# Reading an antibody interface with a Serratia DUF2528 protein

The target, a DUF2528 family protein from Serratia: MNTIKWYDIIWEAHEDSPVLTVEIDPAVCTLDTLFGINDAFDHADERLAENDGDLLLTVLKMLGAHCFRQAMNDDWLQAGLYDQFRHGHVDGWPPLDGSCGITIINCDAPSIHYSEMHVSEVAR

The starting antibody Fv: VH: QVQLVQSGAEVKKPGASVKVSCKASGYTFKVYRMHWVRQAPGQGLEWMGETYDLIDLITYNEKFKGKATMTRDTSTSTAYMELSSLRSEDTAVYYCTIKINGPKSLDYWGQGTLVTVSS VL: DIVMTQTPLSLSVTPGQPASISCRSSQSLLWFGINNGLEWYLQKPGQSPKLLIYKASNRYSGVPDRFSGSGSGTDFTLKISRVEAEDVGVYYCFQSLQSPYTFGQGTKLEIK

Modelled complex:
């Protein structure tokens, strides 16, 4: 059954566990679309093999990394940057406004916390 | 270096079947998409279908459903295409080809296998 | 199915002169505004096809710079700036956007 579904992509290793929520429409986000996204970036076959051939899972993990990288910008919601990101072709991604069958519903803005830093002296 | 070596030419009678092999070397067999293309004598190229073992994908051009059966044997790095119920119009050269996707575009073709169907 | 139409179907060119081959698709090959799923192949006499151009305008490794591809959407062109004797063969456009993938009819290039 090819129905529209929502997915949460969670950055669990990050202290705040930020969440990206997306809607997938499989009538538009077909296998050809997903292959096109995965194949646009280096190591496509290796990523797919790491996820046991699950193409959707592979692309969703890539999307999480992509979106959280953009969302870490302090200006994320200012001057329409969020809308430009969704409707534009950012870093080789198709638009994430539903036109390729992927719609961003919500994306937490992850923070870099000073408390996650570790300092050690190294020899010269 | 990727290499695709196909089985030799075949002459068959109408109604028989034939199995064309395509052995790959120089690349991990299961991680590439393999396509099959045919070319009837003096004619153009025609896409028949593809396989991708990593996700057990098999996609046929509807024109060849029921005629062609594509399989792969990862233990020998060999792909197969079987043509059934051969007719004279199935006389053609059959190619296997792969395209390793990503920012680097690669294109490797087998040498082609002539299948001749004559009474 | 996406129909690919090539013109001309046959081309006779004097060595050193330019050549141009047109390919038109029945549907846009533009993949989400980013690139086009359009490739050009050359099949020399007695050989397997070989990739010349991918994504409409990118030359494949080892392809001489006298070959160039252009166009977007439904109209695409392959140009050879100066035809050489080794360029003889049949040129095919191919759409890789949507299954079933389809070739154009081919354009036979000959030397006058």
């Amino acid at each position: 059954m090819n129905t529209i579904k929502w997915y949460d992509i969670i950055w669990e290793a990050h202290e705040d566990s930020p969440v990206l929520t997306v809607e997938i429409d499989p009538a538009v986000c077909t296998l050809d679309t997903l292959f096109g996204i995965n194949d646009a970036f280096d190591h496509a076959d290796e990523r797919l093999a790491e996820n046991d051939g699950d193409l959707l899972l592979t692309v969703l993990k890539m999307l999480g990394a992509h979106c959280f990288r953009q969302a870490m910008n302090d200006d994320w919601l200012q001057a329409g940057l969020y809308d430009q990101f969704r409707h534009g072709h950012v870093d080789g991604w198709p638009p994430l406004d539903g036109s390729c069958g992927i719609t961003i519903i919500n994306c937490d803005a992850p923070s870099i916390h000073y408390s996650e830093m570790h300092v050690s002296e190294v020899a010269r | 270096q990727v290499q695709l070596v196909q089985s030799g030419a075949e002459v068959k009678k109408p109604g028989a079947s034939v199995k064309v092999s395509c052995k790959a070397s120089g690349y991990t067999f299961k991680v590439y998409r393999m396509h099959w293309v045919r070319q009837a004598p003096g004619q153009g190229l025609e896409w028949m279908g593809e396989t991708y073992d990593l996700i057990d994908l098999i996609t046929y051009n509807e024109k060849f459903k029921g005629k062609a059966t594509m399989t792969r044997d990862t233990s020998t790095s060999t792909a197969y295409m079987e043509l059934s119920s051969l007719r004279s119009e199935d006389t053609a050269v059959y190619y296997c080809t792969i395209k390793i996707n990503g920012p680097k575009s690669l294109d490797y073709w087998g040498q082609g296998t002539l299948v001749t169907v004559s009474s | 199915d996406i129909v690919m139409t090539q013109t001309p179907l046959s081309l006779s060119v004097t060595p050193g002169q330019p050549a141009s081959i047109s390919c038109r698709s029945s549907q846009s090959l533009l993949w989400f505004g980013i690139n086009n799923g359009l490739e050009w192949y050359l099949q020399k006499p007695g050989q397997s096809p070989k990739l010349l151009i991918y994504k409409a305008s990118n030359r494949y490794s080892g392809v001489p710079d006298r070959f160039s591809g252009s166009g977007s959407g439904t109209d695409f062109t392959l140009k050879i700036s100066r035809v050489e004797a080794e360029d003889v063969g049949v040129y095919y456009c191919f759409q890789s956007l949507q299954s079933p993938y389809t070739f154009g009819q081919g354009t036979k290039l000959e030397i006058k």

Numbering is sequential along each chain, and antibody residues are marked heavy or light. Every structure and outcome here is computed, and none is measured.

The site spans a helical region with acidic and hydrophobic residues, around target F35 to A49, and a loop around target H89 to P94. Heavy CDR-H2 covers target F35 and L48, CDR-H1 and CDR-H3 meet target D39, and light CDR-L1 reaches both regions.

## 1. Light G33K and S96T

Light G33 in CDR-L1 grazes target H89, while light S96 in CDR-L3 has no stable contact. With both edits, the modelled interface improves, and the variant becomes the current lead.

Light K33 hydrogen-bonds to the target G88 backbone, and light T96 still lacks a partner. The pose shifts, giving heavy R33 a salt bridge to target D45. This rearrangement may explain the gain, but neither edit is isolated.

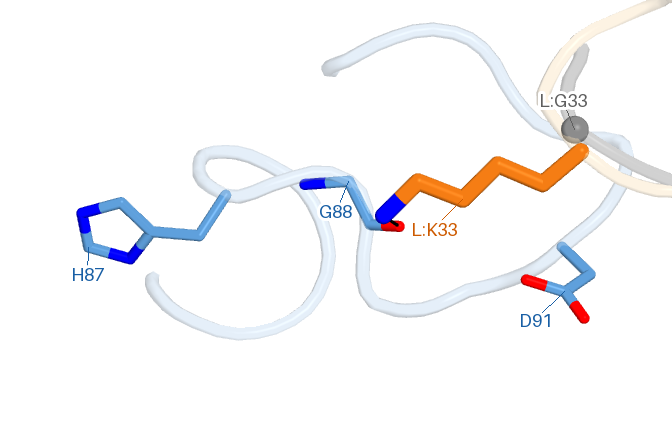
Light G33K near target H87, G88 and D91, with the old residue gray, the new orange and the target blue. Each close-up shows one of several predicted models, with close polar atoms joined by dashes; a bond that most other predictions lack is treated as absent in the text.

## 2. Heavy L54T and light N35T

Heavy L54 in CDR-H2 rests against target L48, A49 and G53, and light N35 in CDR-L1 hydrogen-bonds to the target A40 backbone. The variant ranks about level, so the current lead stays.

Heavy T54 bonds to the target G53 backbone, while light T35 only brushes target A40. New contacts may offset lost ones.

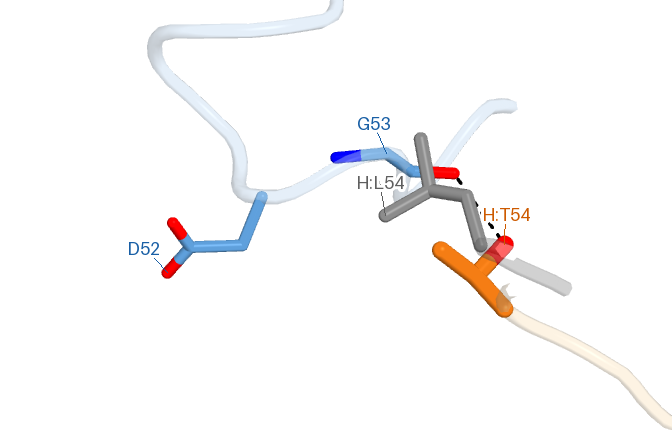
Heavy L54T beside target D52 and G53.

## 3. Light I34L

Light I34 in CDR-L1 lies against target F41, D91 and G92. Leucine comes out ahead in the prediction and is carried forward.

It keeps those partners and adds target A40, while heavy N101 gains hydrogen bonds to target D39 and A44. Branching farther from the backbone probably lets this equally sized side chain fit better.

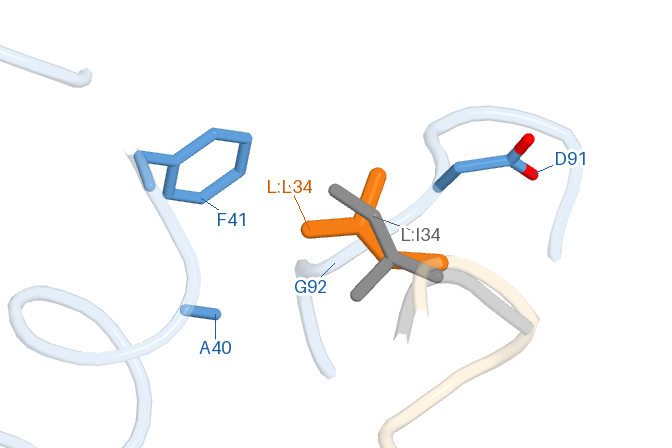
Light I34L among target A40, F41, D91 and G92.

## 4. Light W31D and N35G

Light W31 in CDR-L1 covers target G36, I37, A40 and G92 and hydrogen-bonds to the backbone of the last. Light N35 bonds to the target A40 backbone. This variant ranks far lower and is dropped.

No reliable pose emerges, so its contacts cannot be read. Replacing a broad ring with a small charged group on a nonpolar patch is plausibly costly, though the glycine may contribute.

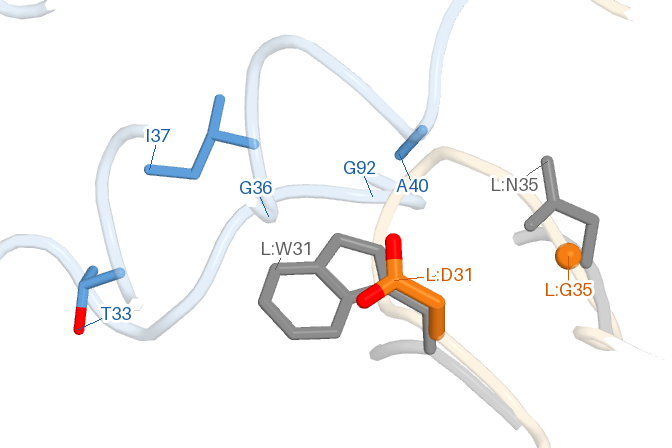
Light W31D and N35G overlaid on the earlier pose, near target G36, I37, A40 and G92.

## 5. Heavy N101G and light K33G

Heavy N101 in CDR-H3 hydrogen-bonds to target D39, A44 and D45, and light K33 to target G88. The prediction is essentially unchanged, and neither edit is kept.

Heavy G101 retains a backbone bond to target D45, and light G33 has no lasting contact. In a shifted pose, heavy P103 settles against target A40, F41 and D42, perhaps compensating.

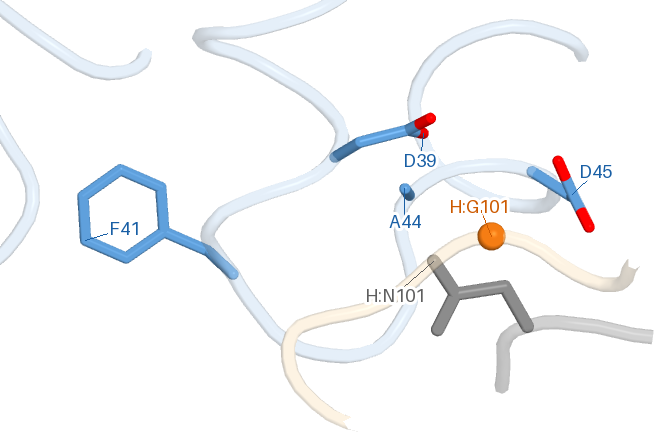
Heavy N101G with target D39, F41, A44 and D45.

## 6. Light F32L and K33F

Light F32 in CDR-L1 lies along target G92, W93 and P94, with a backbone bond to that glycine. Light K33 bonds to target G88. The pair is far inferior by the score and is discarded.

Light L32 retains only target P94, and light F33 meets target H89. A reduced hold on this loop is the likely cause, but the blame cannot be divided between the edits.

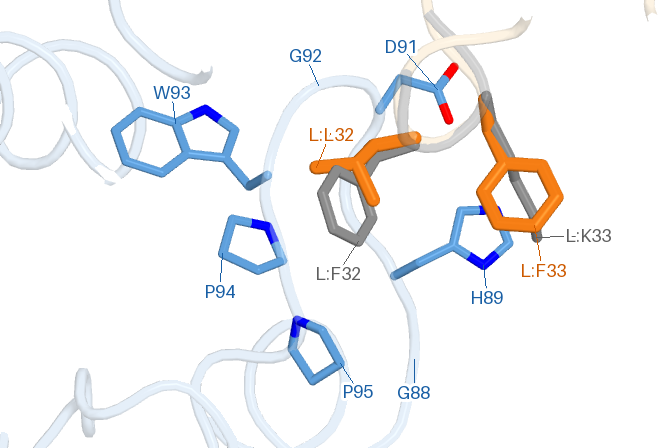
Light F32L and K33F along the target loop from G88 to P95.

## 7. Heavy Y52H and light T96S

Heavy Y52 in CDR-H2 touches target F35 and L48 and hydrogen-bonds to target D45. Light T96 has no regular partner. The result is roughly a tie, leaving the current lead in place.

Heavy H52 keeps only target F35, suggesting that a smaller ring can suffice here.

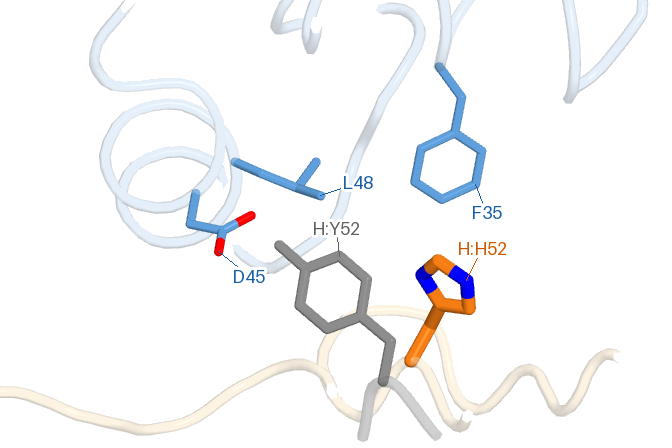
Heavy Y52H near target F35, D45 and L48.

## 8. Heavy I55L and light F32W

Heavy I55 in CDR-H2 contacts target L48 and G53, and light F32 lines target G92 to P94. The modelled interface holds steady, and the edits are not adopted.

Light W32 preserves the backbone bond and extends to target P95, whereas heavy L55 only skims the target. A gain and a loss may cancel, or both edits may be neutral.

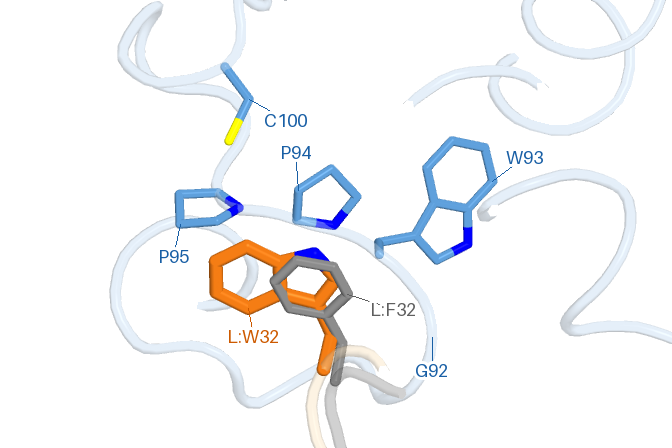
Light F32W with target G92, W93, P94, P95 and C100.

## 9. Light W31L

Light W31 bridges target G36, I37 and A40 in the helix and target G92 in the loop. With leucine, the modelled interface deteriorates sharply, so tryptophan stays.

Light L31 merely grazes target G36. This single edit suggests that hydrophobicity is insufficient: the position seems to need the indole's breadth, and perhaps its hydrogen-bond donor.

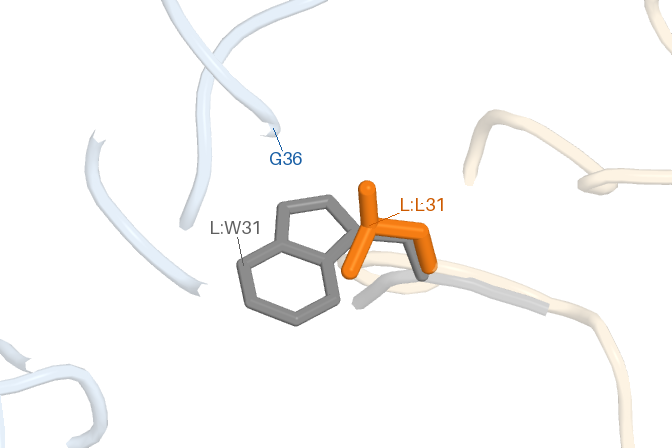
Light W31L beside target G36.

## 10. Heavy R33Y

Heavy R33 in CDR-H1 leans on target F35 and forms salt bridges with target D39 and D45. Tyrosine comes out far behind and is not retained.

It touches target L31 and F35, but the salt bridges vanish and the pose moves. A neutral ring probably cannot replace a positive charge between these aspartates.

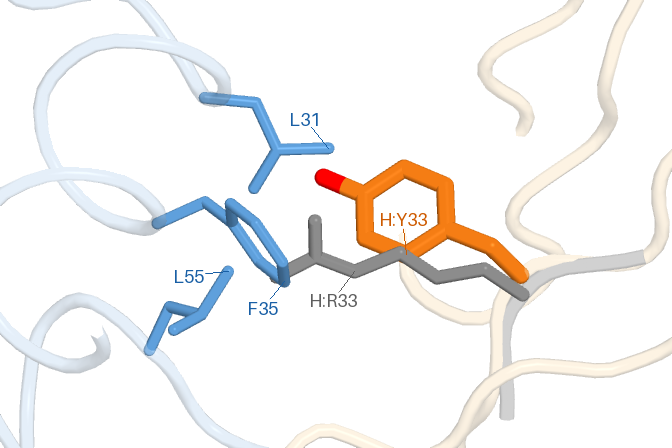
Heavy R33Y near target L31, F35 and L55.

## 11. Heavy S105R and light F32Y

Heavy S105 in CDR-H3 makes no consistent contact, while light F32 sits along target G92 to P94. The variant ranks higher and becomes the current lead.

Light Y32 keeps the backbone bond and adds target P95, and heavy R105 finds no stable partner. Wider ring coverage may help, as may positive charge near an acidic target. Tryptophan also reaches that proline in variant 8 without a net gain, so the cause remains open.

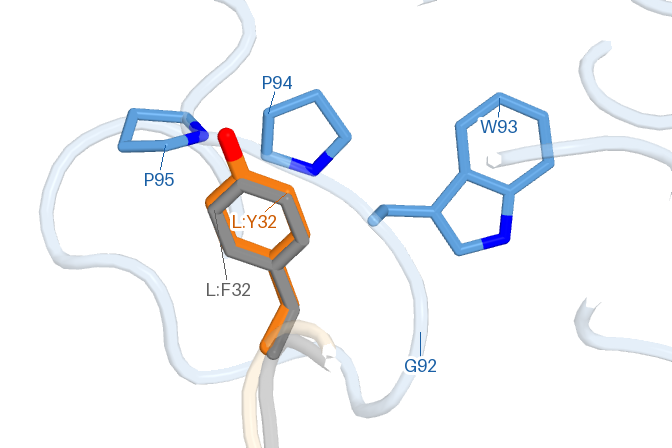
Light F32Y against target G92, W93, P94 and P95.

## 12. Light L34I

This reversal replaces light L34, which touches target A40, F41, D91 and G92. Isoleucine is inferior by the score, and leucine remains.

The direct partners are identical and do not explain the drop. However, light W31 and K55 lose their contacts with target A40, suggesting that branching affects how neighbours sit. The preference agrees with variant 3.

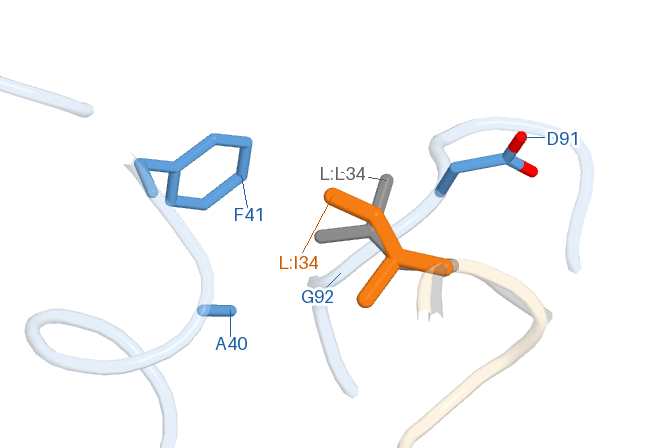
Light L34I among target A40, F41, D91 and G92.

## 13. Heavy Y52W and G102K

Heavy Y52 meets target F35, D45 and L48, and heavy G102 in CDR-H3 bonds backbone to backbone with target H43. The variant falls far behind in the prediction and is set aside.

Heavy W52 keeps the packing without the hydrogen bond, and heavy K102 only brushes target H43 and E46. Variant 7 tolerates losing the tyrosine's bond, so a disturbed CDR-H3 backbone or tryptophan's bulk seems a likelier cause.

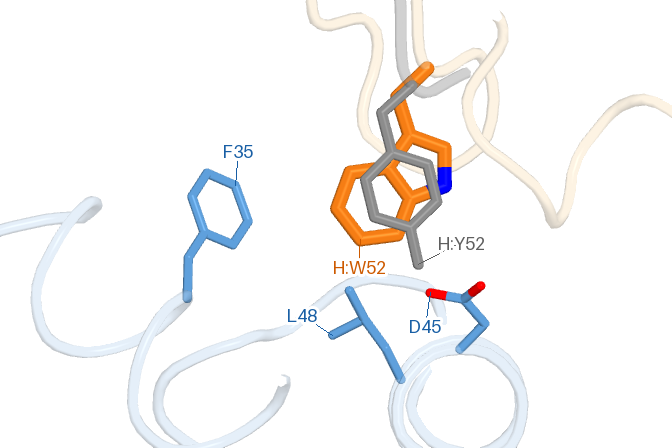
Heavy Y52W near target F35, D45 and L48.

## 14. Heavy P103H and light W31L

Heavy P103 in CDR-H3 rests on target H43, and light W31 spans helix and loop. Together the edits rank far lower, and the current lead stands.

Heavy H103 still touches target H43, but light L31 reaches only target G36. Given variant 9, losing the tryptophan could account for the drop, leaving the histidine's effect unknown.

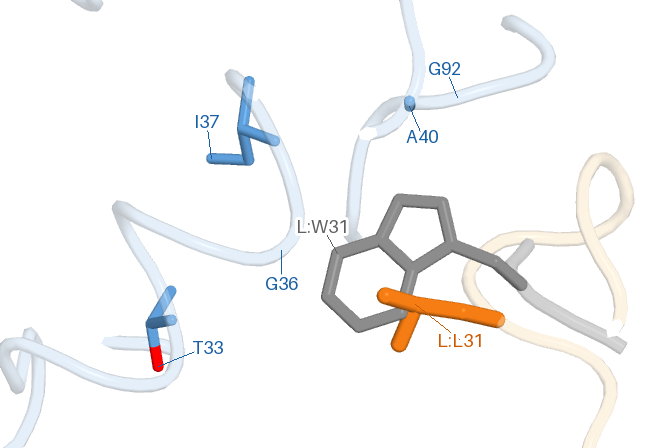
Light W31L with target T33, G36, I37, A40 and G92.

## The final design and what the target wants

The best design overall is variant 11: VH: QVQLVQSGAEVKKPGASVKVSCKASGYTFKVYRMHWVRQAPGQGLEWMGETYDLIDLITYNEKFKGKATMTRDTSTSTAYMELSSLRSEDTAVYYCTIKINGPKRLDYWGQGTLVTVSS VL: DIVMTQTPLSLSVTPGQPASISCRSSQSLLWYKLNNGLEWYLQKPGQSPKLLIYKASNRYSGVPDRFSGSGSGTDFTLKISRVEAEDVGVYYCFQTLQSPYTFGQGTKLEIK

It carries heavy S105R and light F32Y, G33K, I34L and S96T. It ranks far higher than the start, with moderate confidence in its predicted interface.

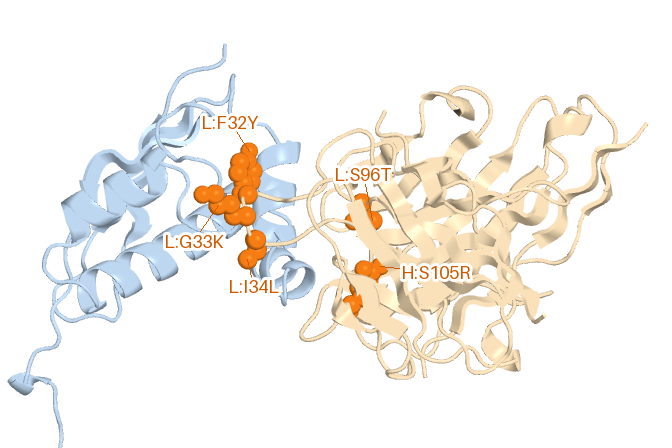
The final complex, with the target pale blue, the binder pale orange and side chains that differ from the start as orange spheres.

The predictions favor tryptophan at light 31 to bridge helix and loop, arginine at heavy 33 to pair with target D39 and D45, and leucine over isoleucine at light 34. Single edits support each choice.

Less directly, they favor an aromatic ring at light 32 along target G92 to P95, a modest ring at heavy 52 against target F35, and glycine at heavy 102. Heavy 54, 55 and 101 contact the target but appear more tolerant.

The predictions argue against shrinking light 31 or swapping heavy 33's charge for a neutral ring, and against the combinations light F32L with K33F and heavy Y52W with G102K.